A computed binder run against the AMP-binding fragment of an acyl-CoA ligase

The most distinctive feature of this site is a tyrosine on the target that stands where a helix gives way to a loop, with a broad aromatic face open to a partner and charged residues close by. The target is the medium-chain acyl-CoA ligase ACSF2, mitochondrial-like, from Amphiura filiformis, and the sequence used may be one domain of it: MMDQAGFLTIKGRKKANILKEGVNLIPAELESVLYKHSKVHAAMVVGLPDERVGEEICACIRVDKTASPTEDEIREFCRGKVHTLLIPKYILFLDEFPTTTTGKFSLMEVTRIAKEKFNVE
The binder is a small helical protein of 83 residues, and the run began from this design: SNEYKKEIIKFLEKIIEKFNEKDVVEYLKKALEIAEKNKLNFASNMLESMLEYAEYLIKNGEKIDEEDFKDLAERIIFIVKNE

Computed backbone of the complex, before any changes:
């Protein structure tokens, strides 16, 4: 059964699109590109509230322990490979991603850390 | 032994060797199930993103880029072998 918005929702797999400047952006598109970067070991792309554009793009990245990419290096890697609006304004490098008790990376906790880091509510 | 890793790699190799959009989603689902069951966190993270993007493209009538998905599959094989 479709939900009220007419979308097909699969329980346990719902991942919110990011709405930026009226455009629905797919976090998985940017994540898929990020994984092609040899220095990226884990990535979660989240939307952060932004008064001007609705939501901004935050790329939360765990890097290879021998690597130290810069934010500009990551953005340049993404240019031309994703929708232009998906180029992340915010990049958060984490030594470890928080996990749930089942061992999966926690989207909720990663989002909370990103909001705190960049002073967004 | 690491039989579950070999099984994941076999599904990913099928994506690389014989690309077919319908089979890609099936192979990713099977690989993801095995990776999650065996707590391969990095592989599961990559597989989940790859699967979600593939399903989105299919739902919206868009083609899955063969070169991009083969590159992703090779990257995940590397992660599985070293995780």

No binding was ever tested in a laboratory; the structures and the effects on binding described here all come from computer models.

The tyrosine is Y35 of the target. Around it lie the acidic residues E29 and E31, the basic K36, a strand running through H41, A42 and A43, and a loop carrying G103, K104 and F105. The starting binder met this surface mainly with its third and fourth helices. On helix 3, N41 hydrogen-bonded to the backbone of G103, F42 sat against H41, A42, R62 and F105, N45 hydrogen-bonded with Y35 and with the backbone of A43, and M46 touched Y35 and H41. Farther along, S49 hydrogen-bonded with E31, while Y53 and Y56 covered A28, E29 and I26. On helix 4, D68 formed a salt bridge with K36, L72 lay over S32 and K36, and R75 hydrogen-bonded to the backbone of Y35 and V40. E36, on helix 2, paired with K104. This design was the first reference.

The first candidate carried two helix 3 mutations, M to V at position 46 and E to H at position 52. It was predicted to diminish binding greatly, and the reference stayed. M46 had touched both Y35 and H41; V46 kept only Y35. E52 had sat near the target's E31, a like-charge pairing that looks unfavorable, yet H52, now against A28, brought no predicted benefit. The shorter side chain at 46 may have covered less of the target, but the two mutations cannot be separated.

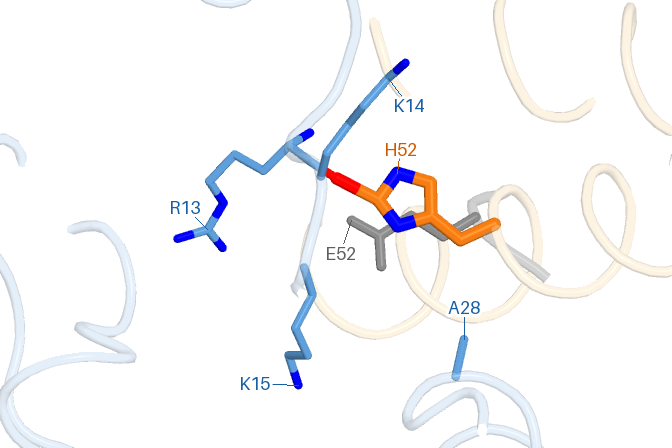
E to H at position 52, with target residues R13, K14, K15 and A28; the old side chain is gray, the new one orange and the target's residues blue. Here and below, any dashes link polar atoms that lie close in one sampled model; the text counts only contacts that most of the models share.

Next came M to L at position 46 together with R to K at position 75, on helix 4. This pair outperformed the reference in silico and became the new reference. L46 still lay against Y35, though it no longer reached H41. K75 kept the hydrogen bonds to the backbone of Y35 and V40 and added one to the backbone of H37. Lysine retains the positive charge and long reach of arginine, which probably helped it keep this role. How much each mutation contributed is unknown.

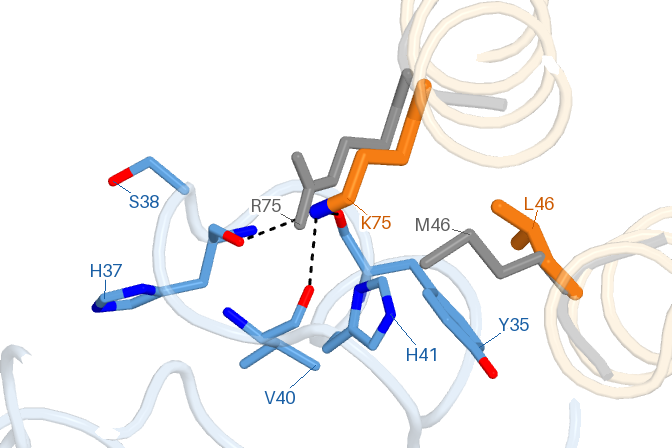
R to K at position 75 and M to L at position 46, with target residues Y35, H37, S38, V40 and H41.

The following candidate combined N to Y at position 41 with S to A at position 49, both on helix 3. It underperformed in silico by a wide margin and was set aside. Y41 gave up the hydrogen bond to the backbone of G103 but spread over T99, G103, K104 and F105, a larger contact than the asparagine had made. A49, by contrast, lost the hydrogen bond with E31 and made only faint contact with A28, E31 and S32. Losing a polar partner for an acidic residue is a plausible cause, though this pair alone could not show which mutation did the harm.

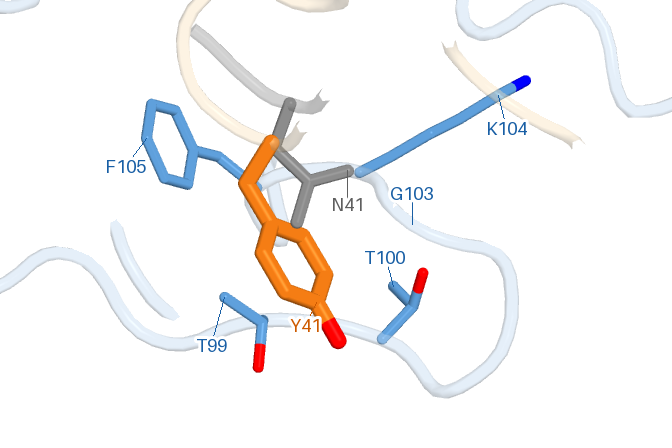
N to Y at position 41, with target residues T99, T100, G103, K104 and F105.

N to I at position 45 was then paired with E to M at position 52. Predicted binding fell steeply, so the reference held. N45 had hydrogen-bonded with Y35 and the backbone of A43 while resting on F105; I45 kept F105 and gained F97, but a hydrocarbon side chain cannot form hydrogen bonds. At position 52, contact moved from K14 to K15 and the negative charge was gone. The salt bridge between the binder's E36 and K104 also disappeared. The lost polar contacts probably mattered, with the shares of the two mutations unresolved.

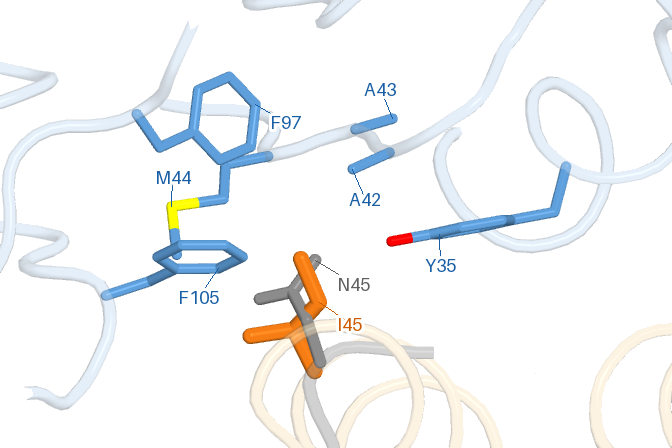
N to I at position 45, with target residues Y35, A42, A43, M44, F97 and F105.

Another candidate joined N to Q at position 45 with K to E at position 75. It, too, was predicted to diminish binding greatly, and it was not kept. The model could not settle on a reliable placement for this complex, so no new contacts can be read from it. In the reference, N45 and K75 both hydrogen-bonded to target backbone. Reversing the charge at 75 may have disturbed that arrangement, but the longer glutamine could equally have contributed.

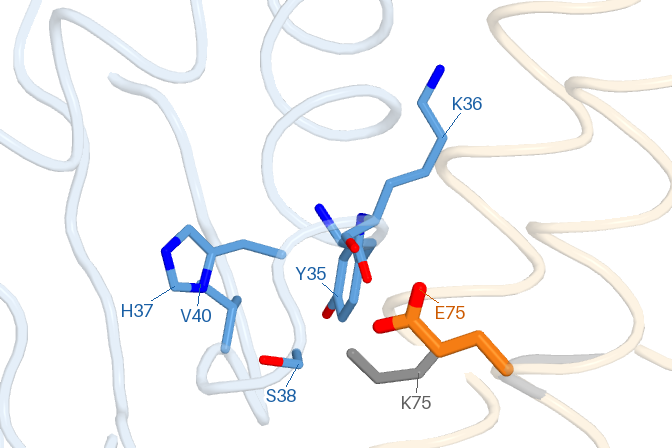
K to E at position 75, laid onto the pose of the earlier design, with target residues Y35, K36, H37, S38 and V40.

Y to F at position 53, on helix 3, came with I to V at position 79, near the end of helix 4. The candidate underperformed the reference in silico, and the reference was retained. F53 lay against A28 and E29 just as Y53 had. I79 had only grazed H41, and the smaller V79 made no steady contact at all. These contacts do not clearly account for the loss; the phenylalanine's missing hydroxyl is one difference, but no hydrogen bond from it had been seen.

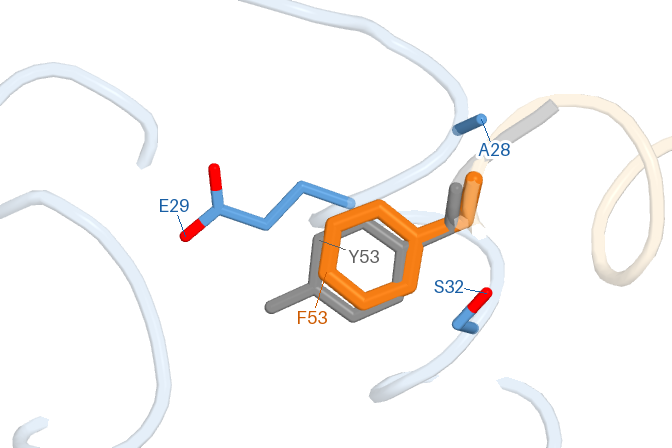
Y to F at position 53, with target residues A28, E29 and S32.

With K to Y at position 29, on helix 2, and N to T at position 45, predicted binding was again weaker, and neither mutation was carried forward. K29 had no steady partner on the target, and Y29 only brushed I10. T45 kept light contact with Y35, A43, M44 and F105 but none of the asparagine's hydrogen bonds. Threonine is polar, yet it is shorter than asparagine and lacks the amide, which may be why it did not serve as a substitute here.

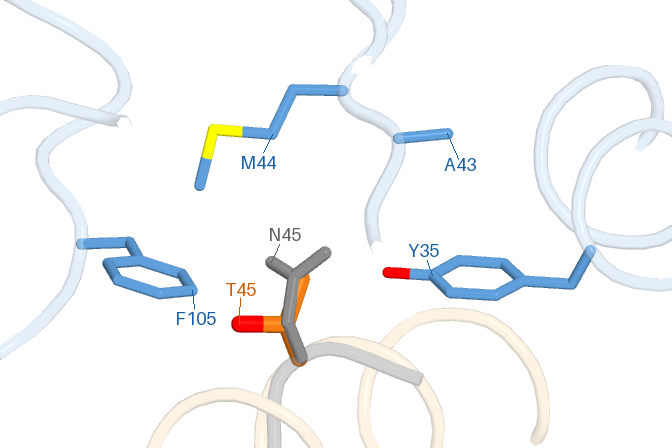
N to T at position 45, with target residues Y35, A43, M44 and F105.

N to Y at position 41 then returned, this time beside I to F at position 79. The candidate was predicted to boost binding and replaced the reference. Y41 again covered T99, G103, K104 and F105 in place of the hydrogen bond to G103. F79 lay against Y35 and H41, where the isoleucine had hardly reached, and the binder's L72 and K75 now touched Y35 as well. Added aromatic surface beside Y35, H41 and F105 is a reasonable explanation. The result also shows that Y41 can belong to an improved design, which casts more suspicion on S49A in the earlier pairing without proving it guilty.

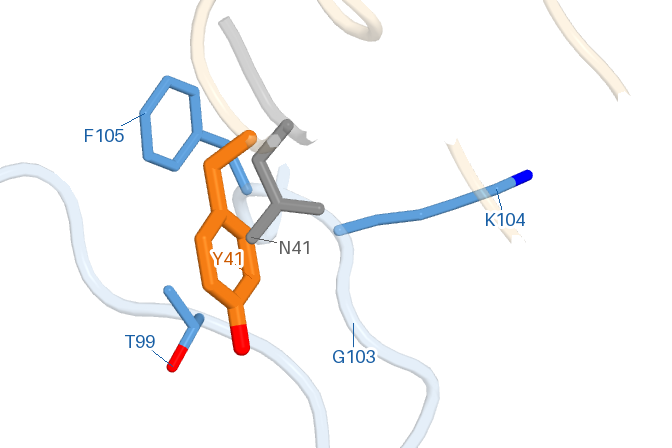
N to Y at position 41, with target residues T99, G103, K104 and F105.

Against this new reference, F to D at position 42 was tried with S to A at position 49. It was predicted to diminish binding, and the reference stood. F42 had covered H41, A42, R62 and F105; D42 exchanged all that for a salt bridge with R62. A49 once more lacked the hydrogen bond with E31, and Y41 lost its hold on T99, K104 and F105. A single charged pair probably did not repay the loss of nonpolar contact, although S49A may have added to the deficit.

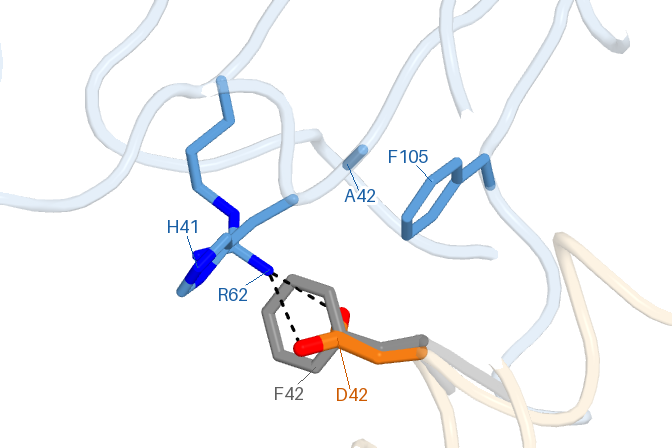
F to D at position 42, with target residues H41, A42, R62 and F105.

Two conservative mutations followed: E to D at position 26, on helix 2, and D to E at position 71, on helix 4. Predicted binding was essentially unchanged, and the reference was not replaced. Position 26 had no steady contact with the target in either form. E71, one carbon longer than the aspartate, made fuller contact with K36, but this brought no visible advantage. Both mutations preserved the negative charge, which fits the flat result.

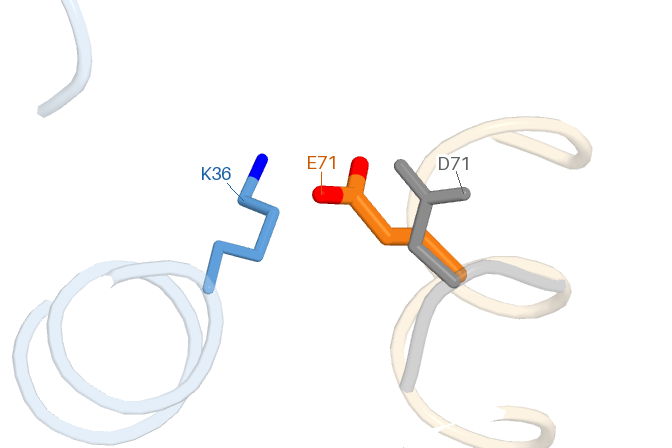
D to E at position 71, with target residue K36.

E to K at position 13, on helix 1, and N to D at position 20, in a loop, also left the prediction about level, with the reference kept. Neither position had a steady contact with the target before or after. Even a reversal of charge at 13 made little difference, as might be expected so far from the interface.

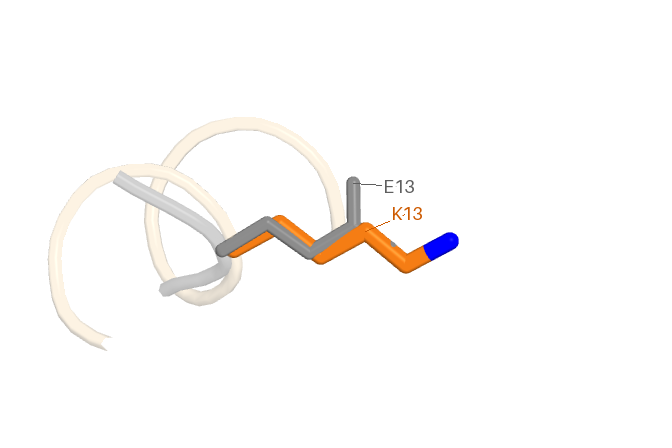
E to K at position 13, with no target residue close enough to be drawn.

K to H at position 39, in a loop, was combined with Y to M at position 56, toward the end of helix 3. The candidate fell far short of the reference in silico and was dropped. K39 had only skimmed G103, and H39 lost even that. M56 still rested on I26, as the tyrosine had, but without an aromatic ring. Y41 also let go of T99. The loss of the ring is a possible cause, yet the modest change in contacts does not explain so large a drop.

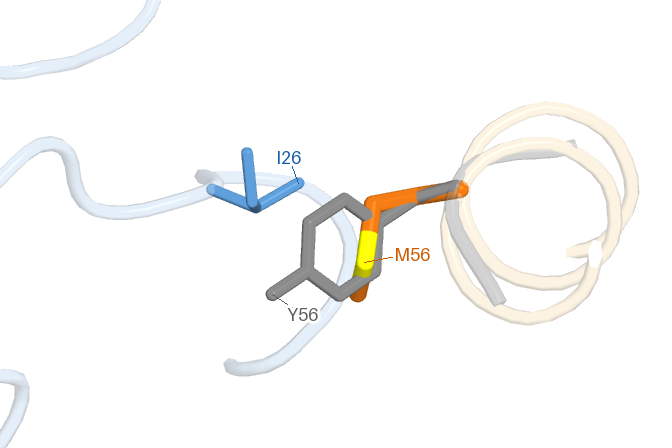
Y to M at position 56, with target residue I26.

L to S at position 46 and L to M at position 72 made up the next candidate. Its predicted binding was much weaker, leaving the reference in place. S46 still touched Y35, but with a small polar side chain instead of a greasy one. M72 moved from Y35 to S32 and K36. Elsewhere, E36 lost its packing against K104, and Y41 lost T99 and K104. Less nonpolar cover over Y35 is the likeliest reading, with both positions implicated.

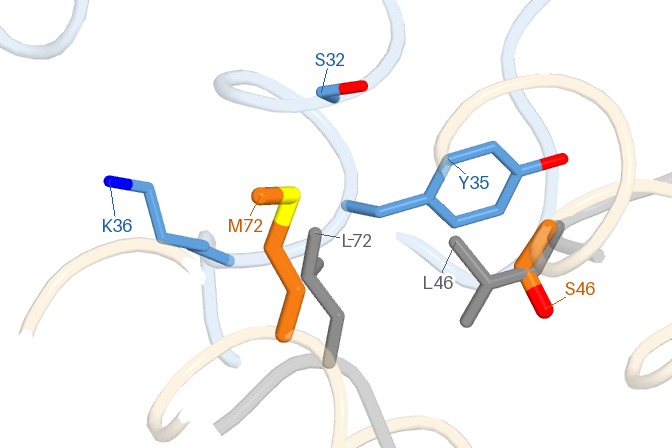
L to M at position 72 and L to S at position 46, with target residues S32, Y35 and K36.

L to V at position 46 was then tested with E to L at position 52. This was another large predicted loss, and the reference remained. V46 kept its contact with Y35, and N45 and S49 now touched that tyrosine too, while the binder's E48 formed a salt bridge with R13. L52 escaped the like-charge proximity to E31 but met I10, R13 and A28 only lightly. Since this end of the target also holds R13, K14 and K15, losing a negative charge at 52 may have cost more than it relieved.

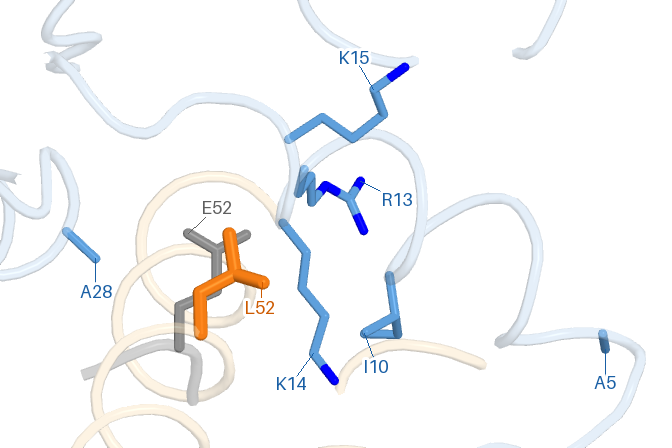
E to L at position 52, with target residues A5, I10, R13, K14, K15 and A28.

F to N at position 42 was joined with K to Y at position 75. The candidate was predicted to bind far less well and was discarded. The modelled complex had no dependable placement, so the new side chains cannot be assigned contacts. What was removed is clearer: an aromatic residue over H41, A42, R62 and F105, and a lysine that hydrogen-bonded to the backbone of Y35, H37 and V40. Asparagine is a poor replacement for that nonpolar surface, and tyrosine lacks lysine's charge; either could have contributed.

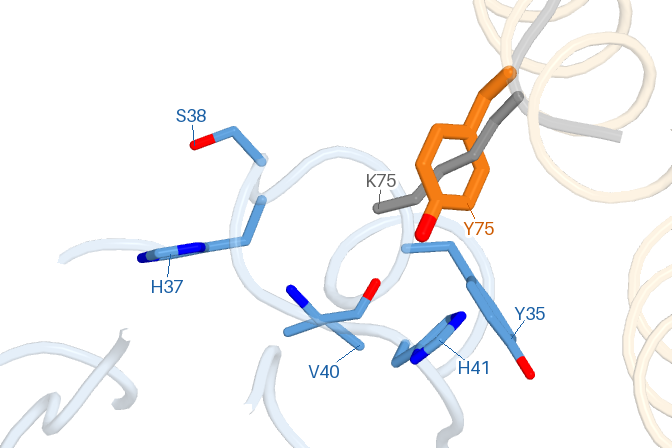
K to Y at position 75, laid onto the pose of the earlier design, with target residues Y35, H37, S38, V40 and H41.

On helix 4, K to L at position 75 accompanied F to L at position 79. Predicted binding dropped sharply, and the reference was unchanged. Again the model gave no trustworthy pose. Leucine at 75 cannot make the lysine's hydrogen bonds, and leucine at 79 lacks the aromatic ring that had lain against Y35 and H41. Both losses are plausible causes, and nothing here separates them.

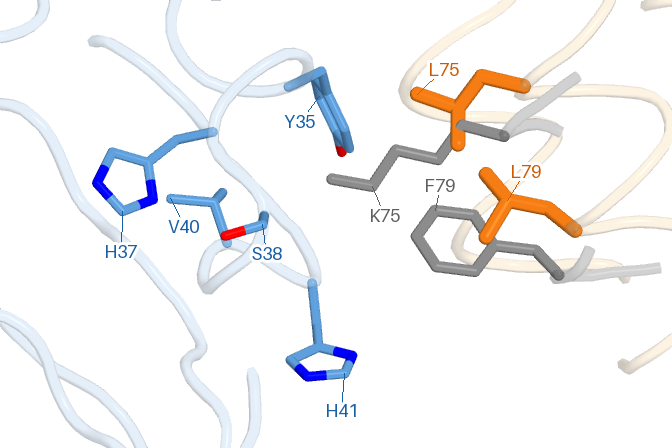
K to L at position 75 and F to L at position 79, with target residues Y35, H37, S38, V40 and H41.

F to W at position 42 was paired with S to V at position 49. This candidate underperformed in silico, and the reference was kept. W42 touched the same four residues as F42, so its own contacts do not explain the result. V49 packed against A28, E31 and S32 but could not hydrogen-bond with E31. In addition, N45 lost its hydrogen bond to the backbone of A43, and E36 lost its packing on K104. The missing polar contacts may have outweighed the extra bulk.

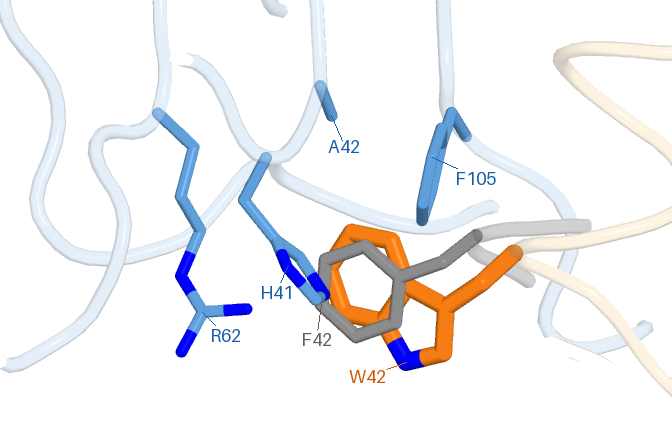
F to W at position 42, with target residues H41, A42, R62 and F105.

The best design overall was therefore the one carrying L46, K75, Y41 and F79, and it was predicted to bind far better than the starting design: SNEYKKEIIKFLEKIIEKFNEKDVVEYLKKALEIAEKNKLYFASNLLESMLEYAEYLIKNGEKIDEEDFKDLAEKIIFFVKNE

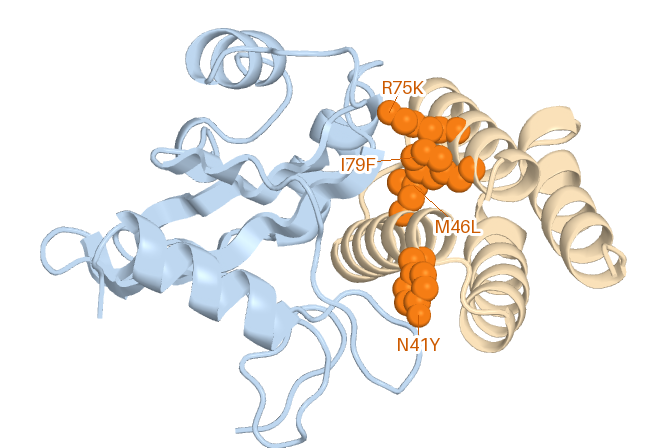
The whole final complex, with the target in pale blue, the binder in pale orange, and the side chains that differ from the start shown as orange spheres.

Taken together, the predictions favor a binder that surrounds Y35 with nonpolar and aromatic side chains while keeping a few well-placed polar ones. At 46, leucine belonged to an improved pair, whereas valine and serine appeared only in candidates that lost heavily. At 79, phenylalanine, which reached Y35 and H41, was part of the other improvement; valine and leucine were not. At 41, tyrosine suited the loop around G103 and F105, provided its neighbors were favorable. At 42, phenylalanine remained the best choice seen: aspartate, asparagine and even tryptophan came with losses.

The polar positions seemed just as demanding. Asparagine at 45 is worth keeping, since isoleucine, glutamine and threonine all accompanied weaker predictions. Position 75 favors a long, positively charged side chain that can hydrogen-bond to the backbone around Y35; glutamate, tyrosine and leucine all fared badly there. Serine at 49 is favored for its hydrogen bond with E31, and alanine and valine never appeared in a better design. Glutamate at 52 also looks worth retaining despite its closeness to E31, because histidine, methionine and leucine each came with a large loss. Y53 and Y56 are best left alone, though on the evidence of one candidate each.

Most of these lessons carry a caveat: the mutations came in pairs, so the blame at any one position is shared. What the predictions advise against is trading nonpolar cover near Y35 and F105 for small or polar groups, or giving up the hydrogen bonds of N45, S49 and K75 for greasy side chains. Changes far from the target, such as those at 13, 20 and 26, offered little in either direction.